User: The target is DUF5659 domain-containing protein, from Bacteria candidate phyla. Its sequence: MQAENSDYDNGYFTSSELSLCAALITLGFPLYSLDKTNPQKAVFVFKYTPDLDKTIEEFWSKQLRIEPISFFEAQRFVKSRIYGG
The starting binder is a nanobody, numbered sequentially along the chain: EVQLVESGGGLVQPGGSLRLSCAASGRTFIVPIMGWFRQAPGQEREFVALINTLIGVADYSDSAKGRFTISRDNAKNTVYLQMNSLKPEDTGVYFCAALKGRRSTPAYWGQGTQVTVSS

The two are predicted to dock like this:
């Protein structure tokens, strides 16, 4: 089951769920681009990998475990990419 | 596909320093985790250091902590390993590695660069 702000398209996964995007970045999933054509809703584009679905499910089921300082830095990165550009 | 080219190895005395470079080319966005492994003769490759190139967070082996520093220059798609206070035990071939995620085994390797620490 995918969240409303997430989609799969031609080998990519897109999301505007910032905490999920930070978790994916923390774990090193390939970030392809950021779509900011809507300034109120940034869309992060990840290259699809087989582990992506499992990680997304773990995130929403509160089973995902990640290193907290890395997650904090990933949240800073996400906000910097949205507001710094 | 991603290509990795190491440089900077050489012969150095104990206590000396070297800086290794790893230049990445190709579809580098698919490997956000990069780093270094090393191999002494007759040994398996062992982890030295990794960096998440998007967020700059590094991880080190116990033997590297405090002596080695991994860093990145994303404009050049290059990762560096600054090695200080080198010991004979650090001798080996140093390989650049690129990973598709922190939970993955390395997907790409460079050719290796020799580091020799000897009197």
């Amino acid at each position: 089951m995918q969240a409303e702000n997430s989609d799969y398209d031609n080998g990519y996964f897109t999301s505007s769920e910032l905490s999920l995007c930070a978790a994916l970045i923390t774990l090193g999933f390939p970030l392809y681009s950021l779509d900011k054509t809507n300034p109120q809703k940034a869309v992060f584009v990840f290259k699809y990998t087989p582990d992506l679905d499992k990680t997304i499910e773990e995130f929403w089921s509160k089973q995902l475990r990640i290193e907290p300082i890395s997650f904090f830095e990933a949240q800073r990165f996400v906000k910097s990419r949205i507001y710094g550009g | 596909e991603v290509q990795l080219v190491e440089s900077g190895g050489g012969l150095v005395q104990p206590g000396g320093s070297l800086r290794l470079s790893c230049a990445a080319s190709g579809r580098t966005f698919i490997v956000p985790i990069m780093g270094w492994f090393r191999q002494a003769p007759g040994q398996e490759r062992e982890f030295v250091a990794l960096i998440n190139t998007l967020i700059g967070v590094a991880d080190y082996s116990d033997s590297a902590k405090g002596r080695f520093t991994i860093s990145r220059d994303n404009a050049k798609n290059t990762v560096y390993l600054q090695m200080n206070s080198l010991k004979p035990e650090d001798t080996g071939v140093y390989f650049c590695a690129a990973l598709k995620g922190r939970r993955s085994t390395p997907a790409y390797w460079g050719q290796g660069t020799q580091v020799t620490v000897s009197s």
Structures and effects alike are computed here: they are plausible, but no experiment has checked them. The first step is K100D+G101R+R103Y, all in the CDR3 loop. What does it do?

Expert: The triple variant is predicted to bind more weakly, so the starting design stays the best design so far. Before the change, R103 forms a salt bridge with the target's E58, while K100 and G101 only graze the target around G28. The model gives no reliable pose for the variant, so its new contacts can't be read. Tyrosine can't replace the charge pairing with E58, which may contribute, but the three substitutions aren't separated.

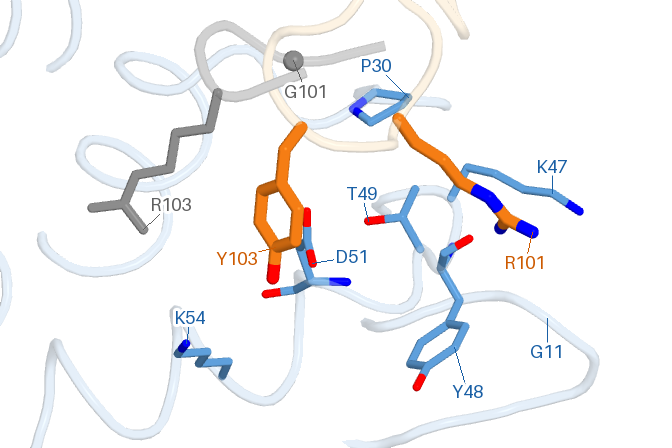
Close-up of G101R and R103Y laid onto the earlier pose, near target residues P30, K47 and D51; old side chains are gray, new ones orange and the target's blue. In every panel, a dashed line is a polar contact in that particular model; the text goes by what most predictions agree on, which may be fewer bonds.

User: Next is R103M on its own, again from the starting design. How does methionine do there?

Expert: R103M is predicted to bind more weakly, and it is not kept. With only one substitution, the result belongs to position 103. Arginine pairs with the target's acidic E58; methionine is flexible and fairly long but uncharged, so losing that pairing is the likely reason. The variant's own pose is too uncertain to show what methionine touches instead.

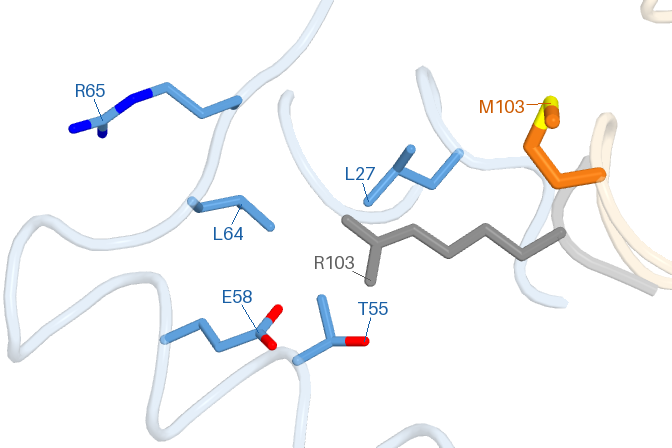
Close-up of R103M laid onto the earlier pose, with target residues L27, T55 and E58.

User: The following step moves to CDR1, with F29W. One aromatic replaces another, so does it matter?

Expert: It matters a great deal: F29W is predicted to bind much more tightly and is carried forward. The original phenylalanine lies against Y32 and K47 of the target. Tryptophan keeps both neighbors and adds P30 and L31. Its larger aromatic surface probably accounts for the wider contact.

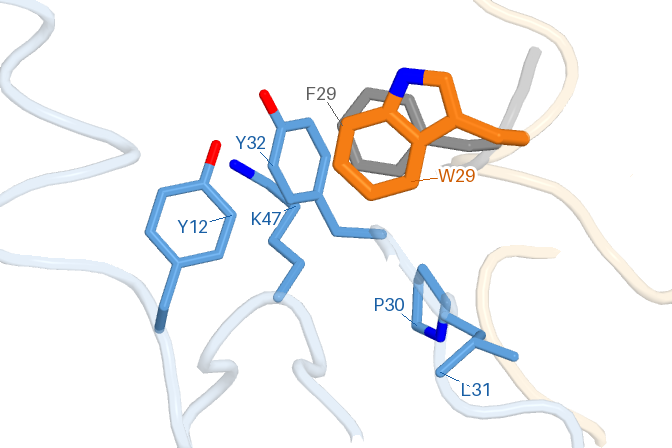
Close-up of F29W with target residues P30, L31, Y32 and K47.

User: With W29 in place, the next substitution is S104F in CDR3. What happens when that small polar residue becomes a large aromatic one?

Expert: S104F is predicted to bind much more weakly, so S104 stays. Serine makes only slight contact with the target's D51. A bulky, greasy ring is probably a poor match for the space beside that acidic residue. This remains a guess, because the model doesn't settle on a pose for the variant.

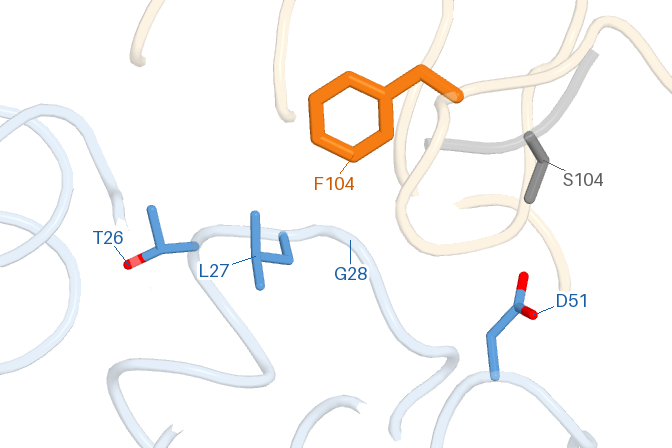
Close-up of S104F laid onto the earlier pose, with target residues L27, G28 and D51.

User: Now I30E+L54M, one substitution in CDR1 and one in CDR2. What does the pair do?

Expert: The pair is predicted to bind much more tightly, and both substitutions join the best design so far. I30 merely brushes the target's P30 and K47, whereas E30 forms a salt bridge with K47. At position 54, leucine packs against I25 and F77 of the target; methionine keeps those contacts and also reaches G28. Opposite charges at E30 and K47 offer a plausible reason, but the step doesn't show how much each substitution contributes.

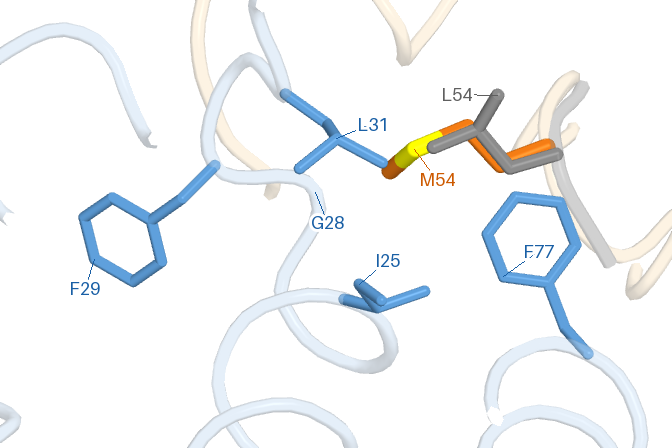
Close-up of L54M with target residues I25, G28 and F77.

User: From that design, the next step is W29F+P32N+M54T. How does it compare?

Expert: This combination is predicted to bind much more weakly, and none of it is kept. F29 touches only the target's Y32, where W29 also covered P30, L31 and K47. N32 keeps contact with G28 but loses P30, and T54 keeps I25 and F77 but loses G28. E30 no longer pairs with K47, although E30 itself hasn't changed. R103 gains a hydrogen bond to T55, which evidently doesn't make up the difference. Less surface contact from the smaller side chains at 29 and 54 may explain part of the loss.

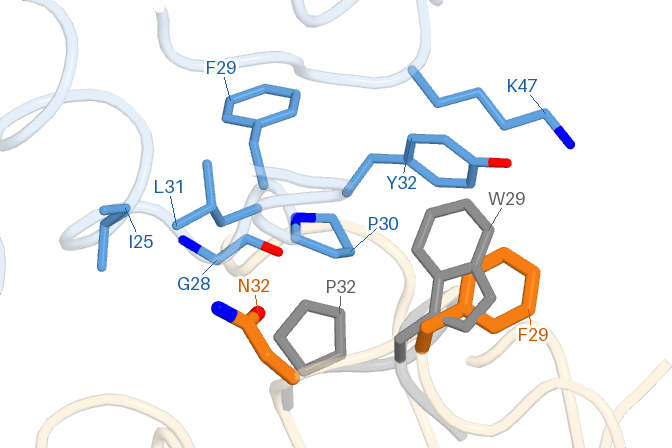
Close-up of W29F and P32N with target residues G28, P30, Y32 and K47.

User: Next comes W29Y+G101S. Can tyrosine do tryptophan's job at 29?

Expert: Not in this pairing, which is predicted to bind more weakly, so W29 and G101 remain. Y29 is left with a light touch on the target's P30, having lost L31, Y32 and K47. Meanwhile S101 and R103 both gain contact with the target's F29, and R103 also hydrogen-bonds to T55. Tyrosine's smaller ring system may not cover this patch as well, though G101S could also play a part.

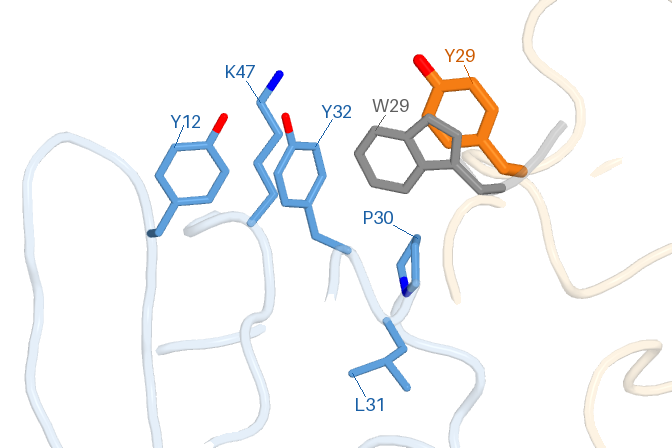
Close-up of W29Y with target residues P30, L31, Y32 and K47.

User: The next step is in CDR2: N52S+I55L. Both replacements look fairly mild, so what is the effect?

Expert: It is predicted to bind much more weakly, and the best design so far keeps N52 and I55. The side chain of N52 hydrogen-bonds to the backbone of the target's I25 and T26, while I55 packs against S70, E73, A74 and F77. Serine is shorter than asparagine, so it may not keep the same hydrogen bonds. With no dependable pose for the variant, neither substitution can be singled out.

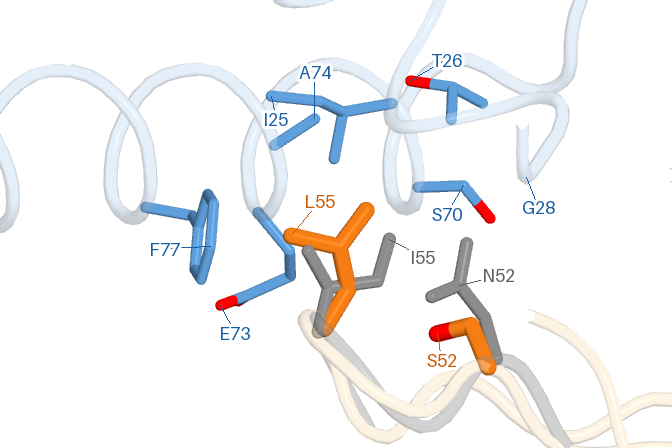
Close-up of N52S and I55L laid onto the earlier pose, with target residues I25, T26, E73 and F77.

User: Then I55F+K100R+R103K, which keeps the positive charges in CDR3. Does that preserve binding?

Expert: No, the triple variant is predicted to bind much more weakly, and it is dropped. I55 packs against the target's S70, E73, A74 and F77; K100 lies lightly near P30; and R103 packs on L27 while pairing with E58. Since the charges at 100 and 103 are preserved, losing charge can't be the explanation. Phenylalanine's bulk at 55 is one possibility, but the variant's contacts are unresolved and don't identify a cause.

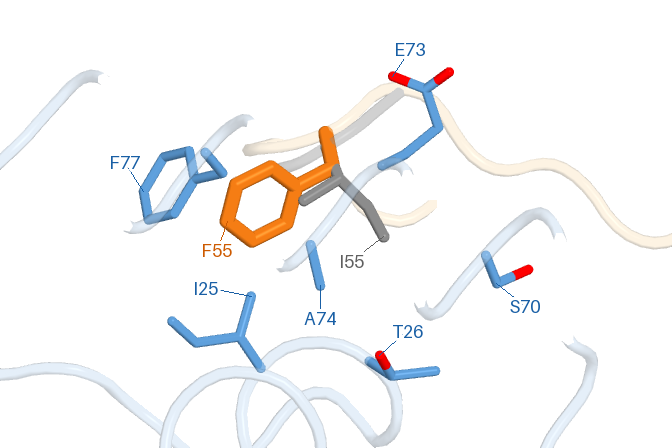
Close-up of I55F laid onto the earlier pose, with target residues S70, E73, A74 and F77.

User: What about P32V+N52Y, which joins a CDR1 substitution to a CDR2 one?

Expert: That pair is predicted to bind much more weakly, so P32 and N52 stay. P32 packs against G28 and P30 of the target, close to where N52 makes its hydrogen bonds to the backbone of I25 and T26. Tyrosine is far larger than asparagine and may not fit in its place. The model offers no trustworthy pose to test that idea, and P32V may also contribute.

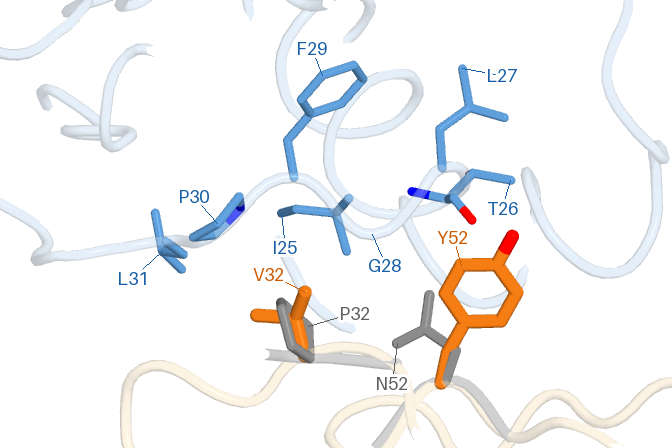
Close-up of P32V and N52Y laid onto the earlier pose, with target residues I25, T26, G28 and P30.

User: The next step is L99K+K100W+T105E, all in or beside CDR3. What changes?

Expert: The set is predicted to bind more tightly, and all three substitutions are carried forward. W100 packs on the target's P30 and T49, where K100 had only loose contact. Positions 99 and 105 have no steady contact with the target before or after. The loop's other contacts shift too: G101 forms a backbone-to-backbone hydrogen bond with G28, and R102 packs on F29 while its backbone hydrogen-bonds to D51. In exchange, R102 loses its backbone pairing with L27, and R103 loses its salt bridge with E58. Tryptophan's broad surface is a likely source of the gain, but this step alone doesn't isolate it.

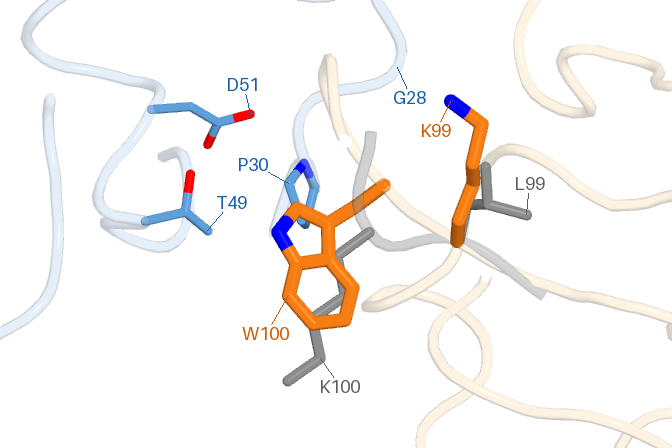
Close-up of L99K and K100W with target residues G28, P30, T49 and D51.

User: Then W100K puts lysine back at 100 while K99 and E105 stay. What does that show?

Expert: W100K is predicted to bind much more weakly, so W100 is retained. Here position 100 is isolated: in this setting, tryptophan is strongly favored over lysine. K100 goes back to light contact with G28, F29 and P30 of the target. The older contacts return, R102 with L27 and R103 with E58, but the newer ones made by G101 and R102 disappear. Lysine lacks tryptophan's large aromatic face, which probably helps hold the loop's preferred arrangement.

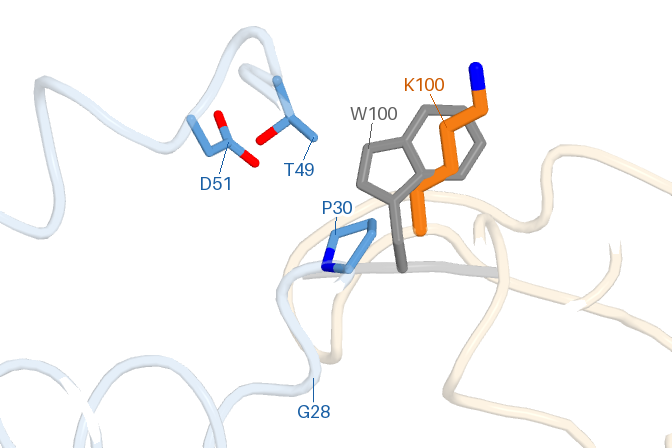
Close-up of W100K with target residues G28, P30, T49 and D51.

User: Next is E30W+R102Y, which replaces two charged residues with aromatics. How does it fare?

Expert: It is predicted to bind much more weakly, and neither substitution is kept. W30 packs on the target's Y32 and K47 but can't form E30's salt bridge with K47. R102 had packed on L27, F29 and T55, hydrogen-bonded to T55 and D51, and paired with E58; Y102 keeps only L27, with a backbone hydrogen bond there. R103 picks up the pairing with E58, yet W29 loses P30, L31 and K47. Losing two charged side chains that each had an opposite partner is a reasonable explanation, with the shares unknown.

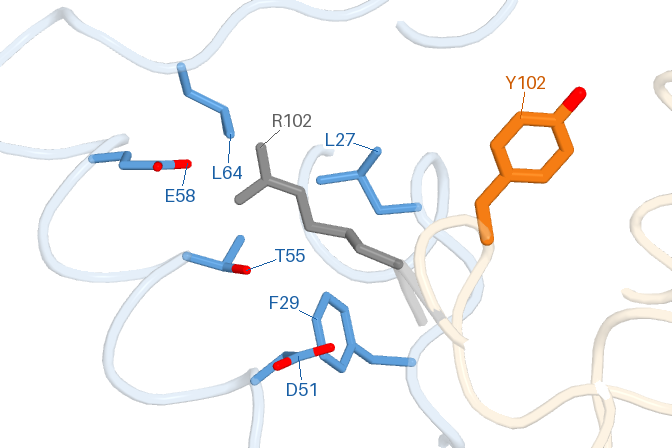
Close-up of R102Y with target residues L27, F29, D51, T55 and E58.

User: What if the charge at 102 is kept, as in I55L+R102K?

Expert: This pair is still predicted to bind more weakly, so I55 and R102 stay. K102 preserves the salt bridge with the target's E58, the packing on L27 and the backbone hydrogen bond to D51, but loses F29 and T55. L55 gains I25 while losing S70 and E73. R103 now forms a salt bridge with D51, and G101 pairs through its backbone with L27. Lysine keeps the charge but not arginine's broader hydrogen-bonding group, which may matter; I55L is an equally open possibility.

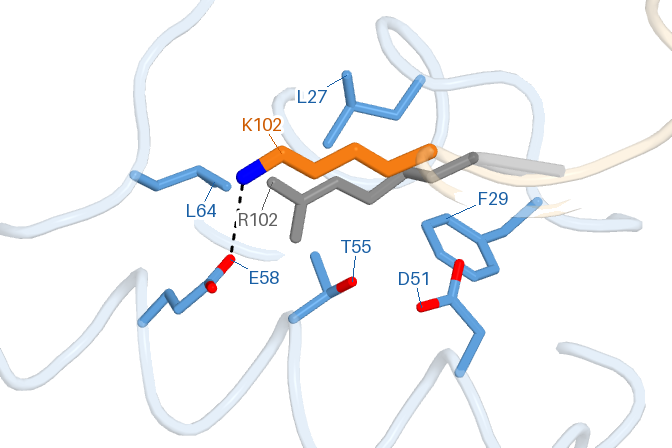
Close-up of R102K with target residues L27, F29, D51, T55 and E58.

User: Next, P32N+M54F+I55L alters three neighboring contact points. What is the result?

Expert: The triple variant is predicted to bind much more weakly and is set aside. In the best design so far, P32 packs on G28 and P30 of the target, M54 on I25, G28 and F77, and I55 on S70, E73, A74 and F77. Phenylalanine is more rigid than methionine and might adapt less well at 54. The variant's pose is unclear, however, so the contacts don't show which substitution does the damage.

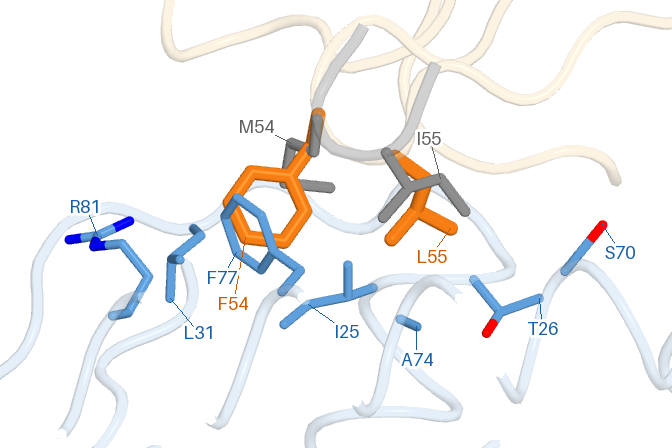
Close-up of M54F and I55L laid onto the earlier pose, with target residues I25, S70, A74 and F77.

User: Then I55R alone. The target's E73 is nearby, so could a positive charge help?

Expert: The prediction says otherwise: I55R is expected to bind much more weakly, and I55 stays. This is a clean test of position 55. I55 touches E73, but also A74 and F77, so a long, charged side chain probably suits this partly greasy patch poorly. No clear pose emerges to show whether arginine reaches E73 at all.

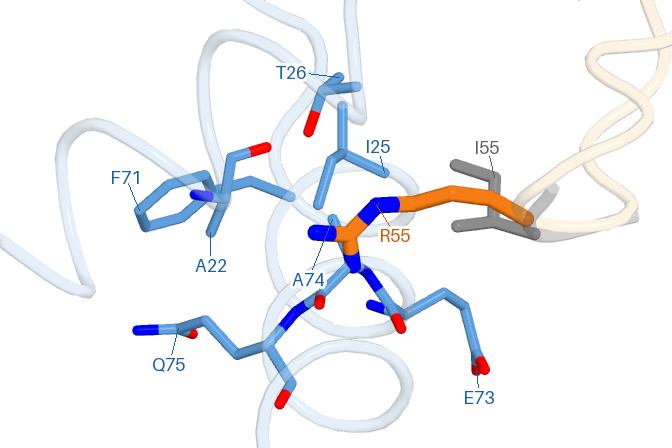
Close-up of I55R laid onto the earlier pose, with target residues E73, A74 and others nearby.

User: And P32L+N52Q+V57A?

Expert: That combination is predicted to bind much more weakly, so all three original residues remain. P32 packs on the target's G28 and P30, N52 hydrogen-bonds to the backbone of I25 and T26, and V57 packs on S70 and E73. Glutamine has the same polar group as asparagine on a longer chain, so it may not sit in the same place; alanine also offers less surface than valine. The variant's contacts are unresolved, and the blame can't be divided.

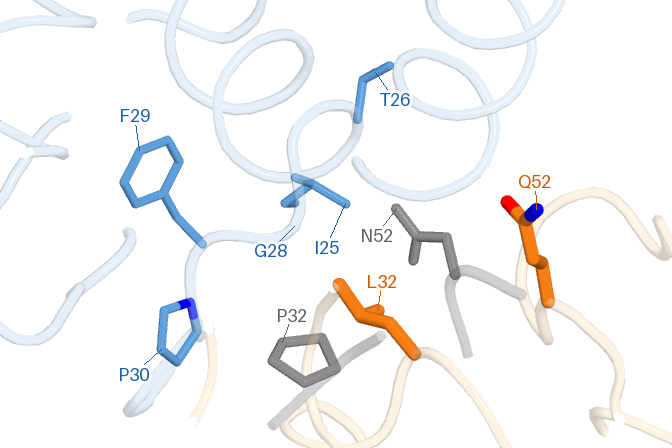
Close-up of P32L and N52Q with target residues I25, T26, G28 and P30.

User: Which design comes out best overall, and what does this target want from a binder?

Expert: The best overall is the design carrying F29W+I30E+L54M+L99K+K100W+T105E, predicted to bind much more tightly than the start: EVQLVESGGGLVQPGGSLRLSCAASGRTWEVPIMGWFRQAPGQEREFVALINTMIGVADYSDSAKGRFTISRDNAKNTVYLQMNSLKPEDTGVYFCAAKWGRRSEPAYWGQGTQVTVSS

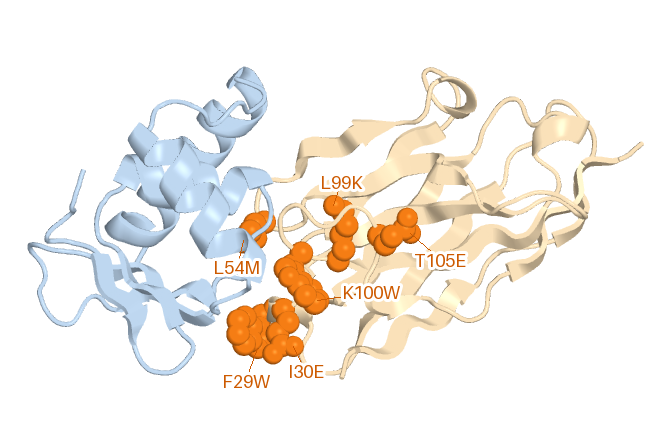
The whole complex, with the target pale blue, the binder pale orange and the side chains that differ from the start as orange spheres.

The predictions favor a broad aromatic at each of two places. W29 covers the target's P30, L31, Y32 and K47, and W100 covers P30 and T49. Each beat the residue it replaced or was tested against in a single-substitution comparison: phenylalanine at 29, lysine at 100. Beside W29, an acidic residue at 30 suits the target's K47, though E30 arrived together with M54.

In CDR2, the predictions favor keeping N52 for its hydrogen bonds to the target's backbone, a flexible, greasy M54 against I25, G28 and F77, and I55 against the helix residues S70, E73, A74 and F77. Arginine at 55 is clearly disfavored; leucine and phenylalanine there appear only in weaker combinations. P32 and V57 also look worth keeping, on less certain evidence, since they were never changed alone.

In CDR3, a positive charge should face the target's E58. R103 provides it at the start, and R102 does so in the final design, where it also contacts F29, T55 and D51. What to avoid is an uncharged residue at 103 in the starting arrangement, a bulky aromatic at 104 near D51, and, more tentatively, the loss of arginine at 102. K99 and E105 touch nothing steadily, so their value remains open.